Side-chain edits in an antibody Fv against a PqqD family chaperone

The starting design is a 232-residue antibody Fv, modelled with its VH loops and part of VL against a helix near the C-terminus of its target, a Streptomyces PqqD family chaperone of lasso peptide biosynthesis. All structures and rankings here are computed predictions, and none comes from an experiment.

Target sequence: MKLSLARDVTLTPVDSGAVLLDGRRGRYYQLNASGSAILHKLLDGDTPAAAAASLSESAPVSEERVHQDVLALVRSLSEADLVEVTQ

Starting design: VH: EVQLVQSGAEVKKPGSSVKVSCKASGYTSSRQFYSWVRQAPGQGLEWMGEIQGAFGLEYYAQKFQGRVTITADESTSTAYMELSSLRSEDTAVYYCARDWPSASNPSDYWGQGTLVTVSS VL: NFMLTQPHSVSESPGKTVTISCTRSSGSIGDNDVQWYQQRPGSAPTTVIYRNDFRPSGVPDRFSGSIDSSSNSASLTISGLKTEDEADYYCQSRDSDNIAAVFGGGTKLTVL

Structure prediction before any mutation:
């Protein structure tokens, strides 16, 4: 179970986050630092639980709040056809 | 081709629980979201919550927090919604829906609805 | 939390155009995508507009959606009105953080 970038989507780091480029539509989407951090962990194969545990170690934010942020991110990127979940 | 089939109507007493199932067939999706929406008689649609079935990520409307549990079983492509501490105002048709339309996925899919009647 | 307010009912003659409004009580209408659902009596809802102004496959192009930032509202417009369009219509959007979904109260469209 893992999150993957959709076909022809690339992820490029920038100063305070990242940019996803949708090569099929010629559009880009900008992530802030927290969204970029979450996305990198999920792309690396972390479960949401592992990503939440890792990210909450360095900030005064609950694991439950990070789980909600992960859901919001996965939903938003999926709605934009930028990611897919693979088995 | 794609079909969401929900479990049958139920009559429940106040204070009990109900668990409605929603089985998807003929469908493959890289999104794997299930949403639950209810509709009381003569009323509008009310969103209850959703689950991303592959990751088990779930979120509930604040009104139902603590009473609703949404789960998914990837091996059978089935989602479940359990509502506890039932009251008469929980009488409604409960719908499941899978995913949403987009350029790459042209349809959302809805179950036929499950009537849950809560009465003494 | 926010509310989406729709008129309770609208009516119009066949062949004419109807517009159903959906006003957001707090937060900007433009910050979270709006969906529109059609529900015929005894049936589950179906999506007629998603992400403000896109049509799912199979929805006639006489259905269109729009956003108006000045009134903080979305609109569903149905041109060339047909009797088969008679149904309840719901708008839906999400919180600013894209987690909770909210439906409008619904609008009964009557085609006279």
């Amino acid at each position: 179970m893992k999150l993957s970038l959709a076909r022809d989507v690339t992820l490029t780091p920038v100063d305070s986050g990242a940019v996803l480029l949708d090569g099929r539509r010629g559009r880009y989407y900008q992530l802030n630092a927290s969204g970029s951090a979450i996305l990198h962990k999920l792309l690396d194969g972390d479960t949401p639980a592992a990503a939440a545990a890792s990210l909450s170690e360095s900030a005064p934010v609950s694991e439950e709040r990070v789980h909600q942020d992960v859901l919001a991110l996965v939903r938003s990127l999926s709605e934009a056809d930028l990611v897919e979940v693979t088995q | 081709e794609v079909q969401l089939v929900q479990s049958g109507a139920e009559v429940k007493k106040p204070g009990s629980s109900v668990k409605v199932s929603c089985k998807a067939s003929g469908y493959t999706s890289s999104r794997q979201f299930y949403s639950w929406v209810r509709q009381a008689p003569g009323q509008g649609l009310e969103w209850m919550g959703e689950i991303q079935g592959a990751f088990g990520l779930e979120y509930y409307a604040q009104k139902f927090q603590g009473r609703v549990t949404i789960t998914a079983d990837e091996s059978t492509s089935t989602a479940y919604m359990e509502l506890s501490s039932l009251r008469s105002e929980d009488t409604a048709v409960y719908y499941c829906a899978r995913d949403w339309p987009s350029a790459s996925n042209p349809s959302d899919y809805w179950g036929q609805g499950t009537l849950v009647t809560v009465s003494s | 939390n926010f509310m989406l307010t729709q008129p309770h009912s609208v009516s119009e003659s066949p062949g004419k155009t109807v517009t159903i409004s959906c006003t957001r009580s707090s937060g900007s209408i433009g910050d979270n995508d709006v969906q529109w659902y059609q529900q015929r009596p005894g049936s589950a809802p179906t999506t007629v507009i998603y992400r403000n102004d896109f049509r799912p496959s199979g929805v006639p192009d006489r259905f269109s959606g729009s956003i108006d930032s000045s009134s903080n509202s979305a609109s569903l417009t149905i041109s060339g009105l047909k009797t088969e369009d008679e149904a309840d219509y719901y708008c839906q959007s999400r919180d600013s953080d894209n987690i909770a979904a909210v439906f409008g109260g619904g609008t009964k469209l009557t085609v006279l």

Numbering is sequential along each chain, and binder residues are marked VH or VL. VH Phe33, Phe55 and Leu57 cover a nonpolar target patch that includes Pro48, Val70, Leu71, Val74 and Val85. Nearby, VH Glu50 forms a salt bridge with target Arg75, and VH Arg31 forms one with target Asp81. Each round edits the baseline, the best design so far.

Round 1 changes VH Phe33, which lies against target Leu71, Val74 and Arg75, to Arg. The variant ranks lower and has no reliable pose. A positive charge probably suits neither the nonpolar residues nor the neighbouring arginine.

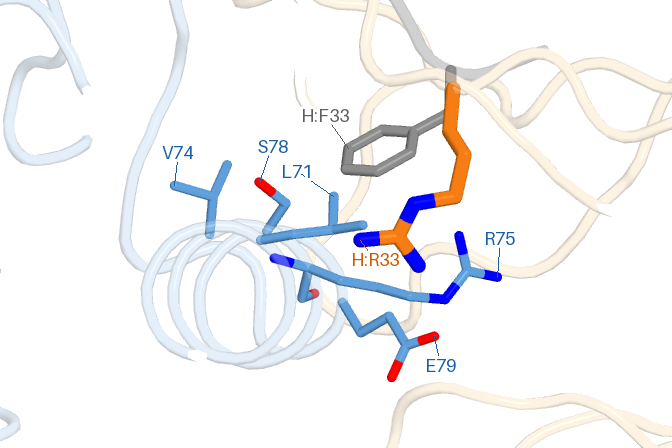
VH Phe33 to Arg, overlaid on the baseline pose near target Leu71, Val74 and Arg75, with the old side chain gray, the new one orange and target residues blue. Only one of the repeated predictions is pictured each time, with dashes for its possible hydrogen bonds; the text counts only contacts that most of the models share.

Round 2 changes VH Ser104, hydrogen bonded to target Asp81, to Asp. This ranks lower. The placement of the Fv becomes uncertain, plausibly because two carboxylates now repel each other.

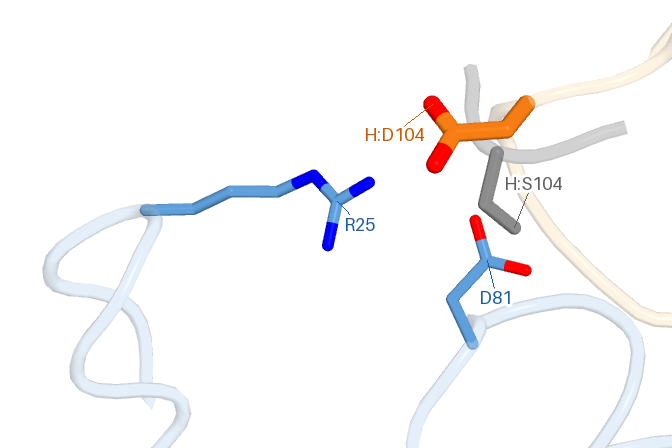
VH Ser104 to Asp, overlaid on the baseline pose near target Arg25 and Asp81.

Round 3 changes VH Phe33 to Gln, removing the ring from target Leu71, Val74 and Arg75. The design ranks lower, with no dependable pose. Since neutral Gln and charged Arg both fall short, the lost nonpolar packing is the likely common cause.

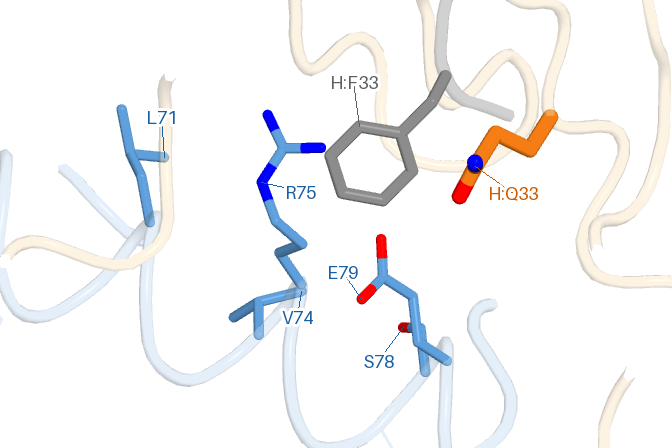
VH Phe33 to Gln beside target Leu71, Val74 and Arg75.

Round 4 combines four VH edits: Glu58 to Ala, Tyr59 to Asn, Trp100 to Thr and Ser104 to Thr. On the target, the glutamate grazes Leu71, the tyrosine rests on Gln68, the tryptophan covers Arg75, Ser78 and Glu79, and the serine bonds to Asp81. The combination ranks far higher and becomes the baseline.

VH Asn59 now meets both target Gln68 and Leu71, while VH Ala58 and Thr104 make only marginal contact and VH Thr100 makes none consistently. Elsewhere, VH Gln52 reaches target Leu71, VH Asp99 pairs with target Arg75 and VH Pro101 meets target Ser78, although VH Ser30 leaves target Glu84. Removing bulky side chains may let the loops settle closer to the helix, but this round cannot assign credit to any one edit.

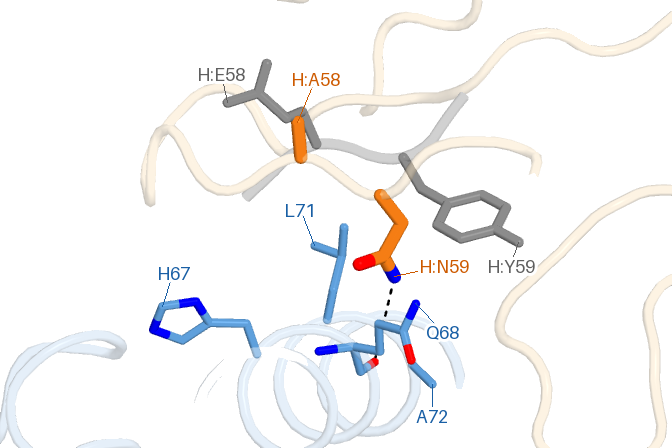
VH Tyr59 to Asn and Glu58 to Ala beside target His67, Gln68, Leu71 and Ala72.

Round 5 changes VH Leu57, nestled among target Pro48, His67, Val70 and Leu71, to Thr. The result ranks far lower and cannot be placed with confidence. Thr is probably too short and polar to fill this largely hydrophobic site.

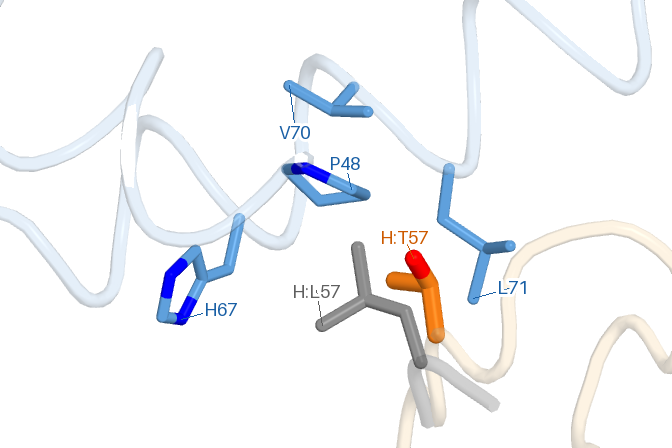
VH Leu57 to Thr, overlaid on the baseline pose near target Pro48, His67, Val70 and Leu71.

In round 6, the edit is VH Pro101 to Thr, at a position touching target Ser78 and Glu79. It ranks far lower. Thr keeps both contacts, and VL Arg51 gains a bond to the backbone of target Glu79. However, VH Asp99 comes close to that acidic residue, VH Ser102 loses its bond to target Asp81, and VH Phe55 leaves target Leu3 and Val85. The rigid proline may matter mainly for the shape of CDR-H3.

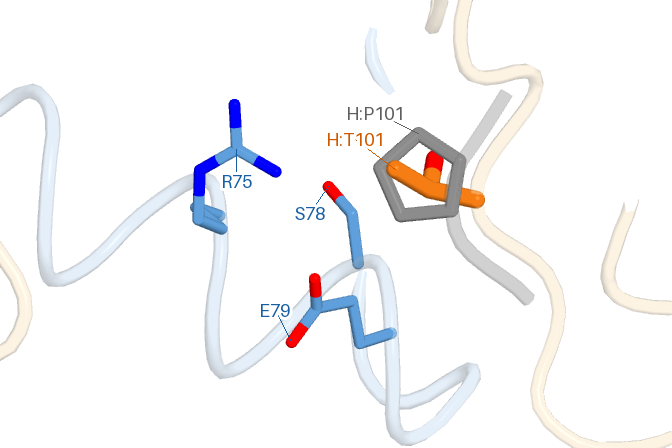
VH Pro101 to Thr beside target Arg75, Ser78 and Glu79.

Round 7 changes VH Ser30 to Val. In the baseline, the serine touches target Val85 and hydrogen bonds to its backbone. The variant ranks far lower. Val finds no lasting contact, and the pose shifts, separating VH Phe55 from target Leu3 and VH Leu57 from target Pro48. The serine hydroxyl likely helps fix this edge of the interface.

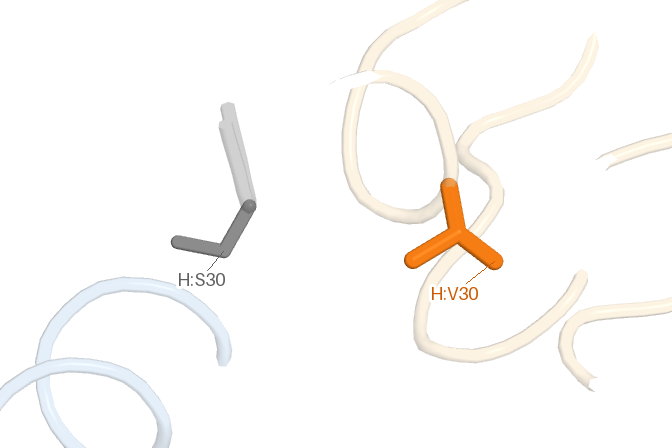
VH Ser30 to Val, with the baseline binder overlaid on the new pose and no target residue near enough to draw.

Round 8 changes VH Phe33 to Val, VH Phe55 to Arg, VH Leu57 to Asp and VL Asp33 to Gly. The three VH residues cover the target's nonpolar patch, and VL Asp33 sits near the like charge of target Glu79. This set ranks far lower and yields no reliable pose. Placing two charges on a hydrophobic surface is a likely cause, though the individual effects cannot be separated.

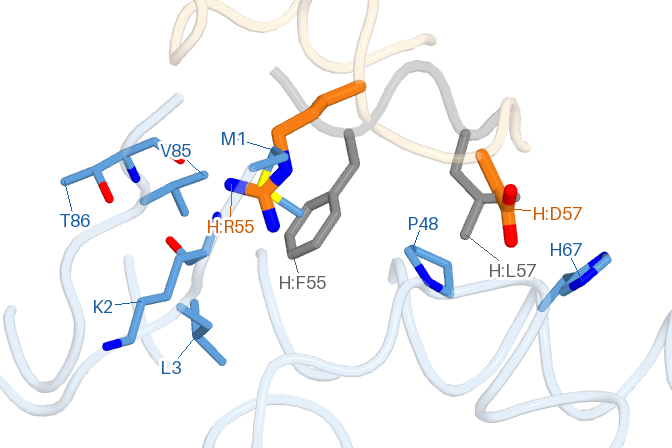
VH Phe55 to Arg and Leu57 to Asp, overlaid on the baseline pose near target Met1, Leu3, Pro48, His67 and Val85.

Round 9 changes VL Asp97, the salt-bridge partner of target Arg65, to Gly. The ranking is essentially unchanged, and the baseline keeps Asp. Gly only brushes target Ala72, and VL Ile99 loses contact with target Gln68. The salt bridge appears to contribute little, perhaps because water competes for its charges.

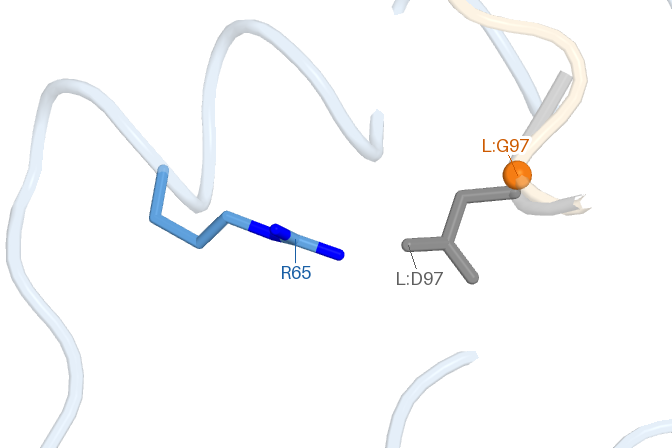
VL Asp97 to Gly beside target Arg65.

Round 10 changes VH Asn59, in contact with target Gln68 and Leu71, back to Tyr. The reversal ranks far lower, and its pose is uncertain. This isolates one edit from round 4 and shows that Asn is favored in the current baseline, possibly because the larger ring no longer fits against the helix.

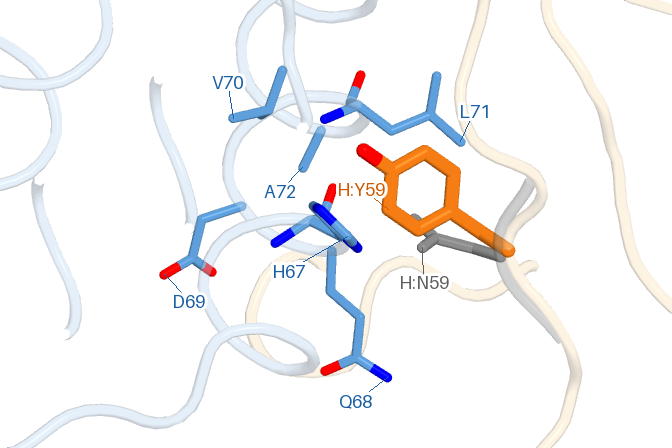
VH Asn59 to Tyr, overlaid on the baseline pose near target His67 through Ala72.

Round 11 changes VH Thr100, which has no consistent target contact, to Phe. The design ranks higher, and the edit is carried forward. The ring lies on target Ser78 and Glu79, and VH Thr104 now hydrogen bonds to target Asp81. These gains seem to outweigh the lost salt bridge from VH Asp99 to target Arg75 and some lost packing by VH Ser30 and Phe33. The starting Trp covered this surface too, so its removal need not have been what helped in round 4.

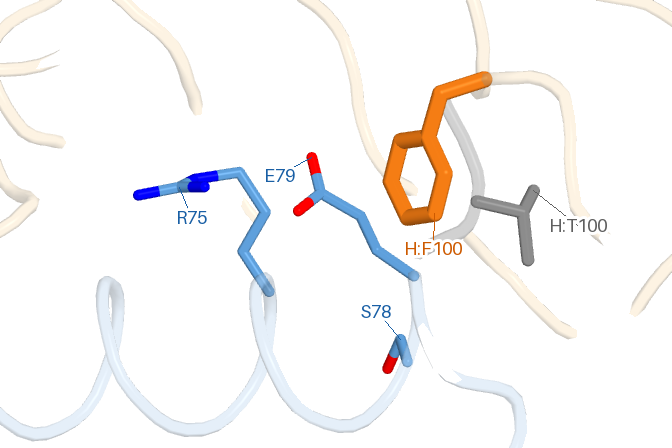
VH Thr100 to Phe near target Arg75, Ser78 and Glu79, with the previous binder overlaid on the new pose.

In round 12, VH Glu50, which pairs with target Arg75, is changed to Tyr. The variant ranks far lower. Tyr has no stable partner and the Fv shifts, losing contacts with target Leu71, Ser76 and Val85. This charge pair probably helps position the binder on the helix.

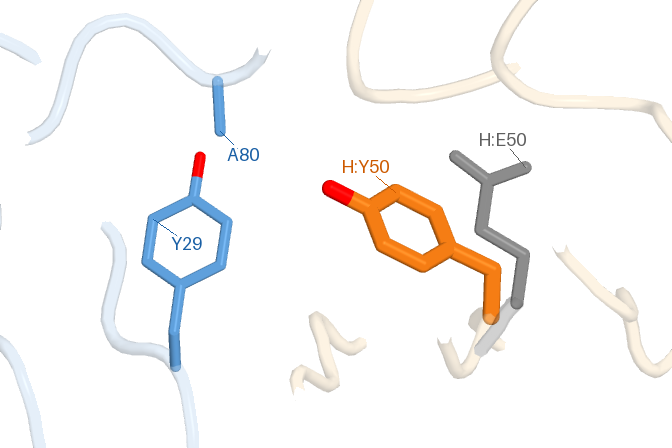
VH Glu50 to Tyr with target Tyr29 and Ala80, the baseline binder overlaid on the new pose.

Round 13 changes VL Asn98 to Gln. The asparagine hydrogen bonds to target Ser76 and, through its backbone, to target Arg75. The edit ranks far lower, leaving no trustworthy pose. Because Gln keeps the amide and adds only a methylene, the site likely depends on the reach or backbone geometry of Asn.

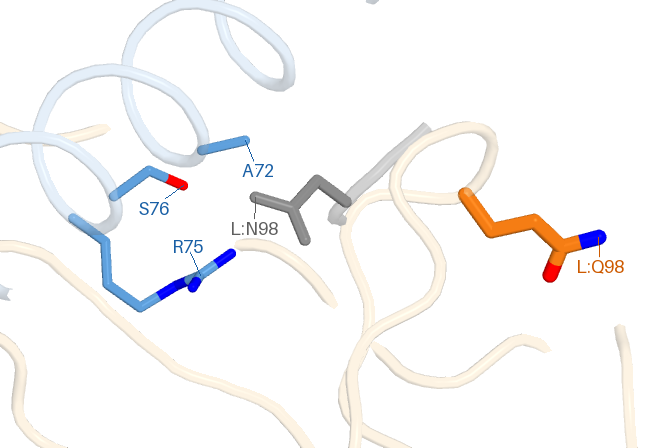
VL Asn98 to Gln, overlaid on the baseline pose near target Ala72, Arg75 and Ser76.

Round 14 changes VH Gln52, which rests on target Leu71, to Phe. This ranks higher and becomes the baseline. The ring keeps that contact and extends to target Val74 and Val85, while VH Phe55 gives up those two residues and meets target Val70. An aromatic side chain probably fills this hydrophobic patch better than a polar amide does.

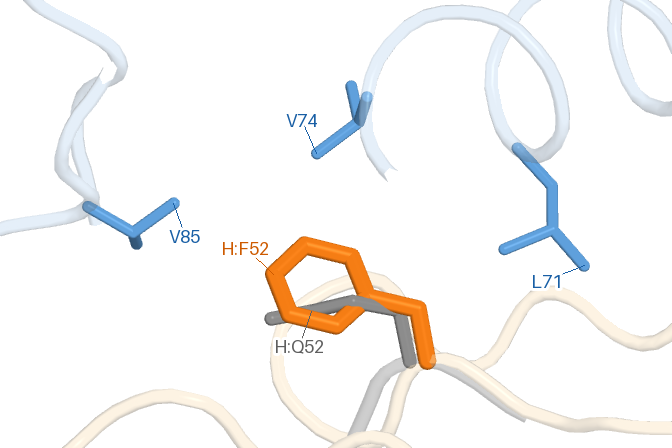
VH Gln52 to Phe beside target Leu71, Val74 and Val85.

Round 15 changes VL Arg94, which lies against target Arg75 despite their like charges, to His. The result ranks far lower. His keeps the packing and adds a hydrogen bond to target Arg75, so the local contacts do not explain the drop. The cause may be indirect, since VL Asn98 loses its bond to target Ser76, VL Asp97 its salt bridge to target Arg65, and VH Thr104 its backbone bond to target Asp81.

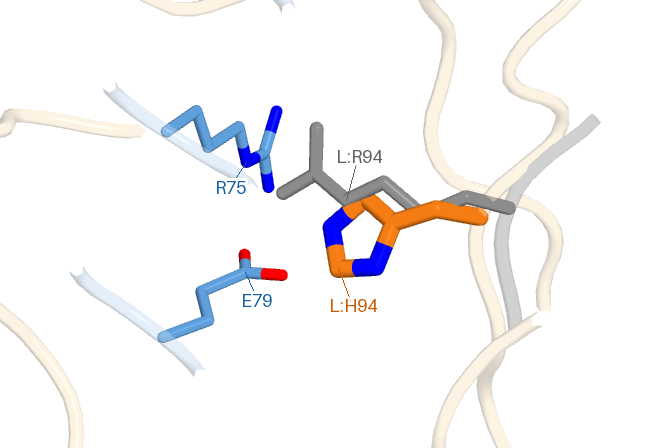
VL Arg94 to His near target Arg75 and Glu79, with the baseline binder overlaid on the new pose.

Round 16 changes VH Phe55, now against target Met1, Pro48 and Val70, to Ser. It ranks lower. Ser only skims target Met1 and Pro48, and although VH Phe52 picks up the methionine, this apparently does not replace the missing ring.

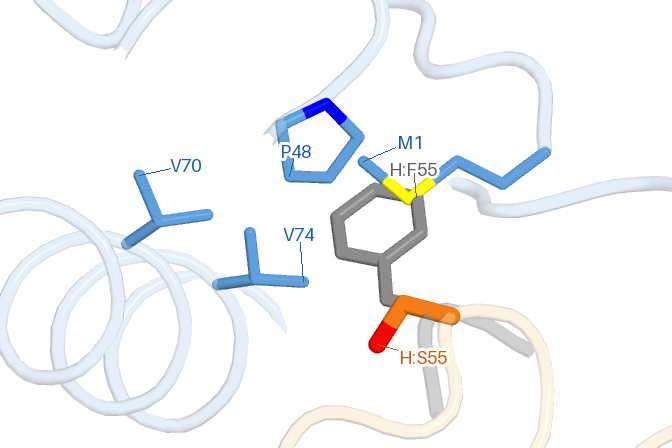
VH Phe55 to Ser beside target Met1, Pro48, Val70 and Val74.

The best design overall is that of round 14, which ranks far higher than the start and has a confidently predicted interface. It carries VH Gln52 to Phe, Glu58 to Ala, Tyr59 to Asn, Trp100 to Phe and Ser104 to Thr, with VL unchanged.

Final design: VH: EVQLVQSGAEVKKPGSSVKVSCKASGYTSSRQFYSWVRQAPGQGLEWMGEIFGAFGLANYAQKFQGRVTITADESTSTAYMELSSLRSEDTAVYYCARDFPSATNPSDYWGQGTLVTVSS VL: NFMLTQPHSVSESPGKTVTISCTRSSGSIGDNDVQWYQQRPGSAPTTVIYRNDFRPSGVPDRFSGSIDSSSNSASLTISGLKTEDEADYYCQSRDSDNIAAVFGGGTKLTVL

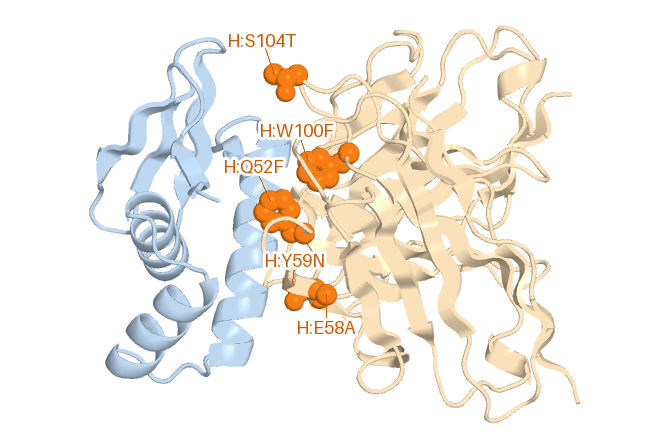
The final complex, with the target pale blue, the binder pale orange and side chains that differ from the start as orange spheres.

Against this target, the predictions favor large nonpolar side chains over target Pro48, Val70, Leu71, Val74 and Val85, supplied by VH Phe33, Phe52, Phe55 and Leu57. Along the helix, they favor Asn over Tyr at VH 59 and Phe over Thr at VH 100, followed by VH Pro101. The preferred polar contacts are VH Glu50 with target Arg75, VL Asn98 with target Ser76, and small hydroxyl side chains at VH 102 and 104 with target Asp81. Ser at VH 30 and Arg at VL 94 are also worth keeping, whereas the salt bridge of VL Asp97 appears dispensable. The predictions disfavor polar or charged residues on the hydrophobic patch, an acid facing target Asp81, and longer or bulkier replacements for VH Glu50, VH Asn59 and VL Asn98.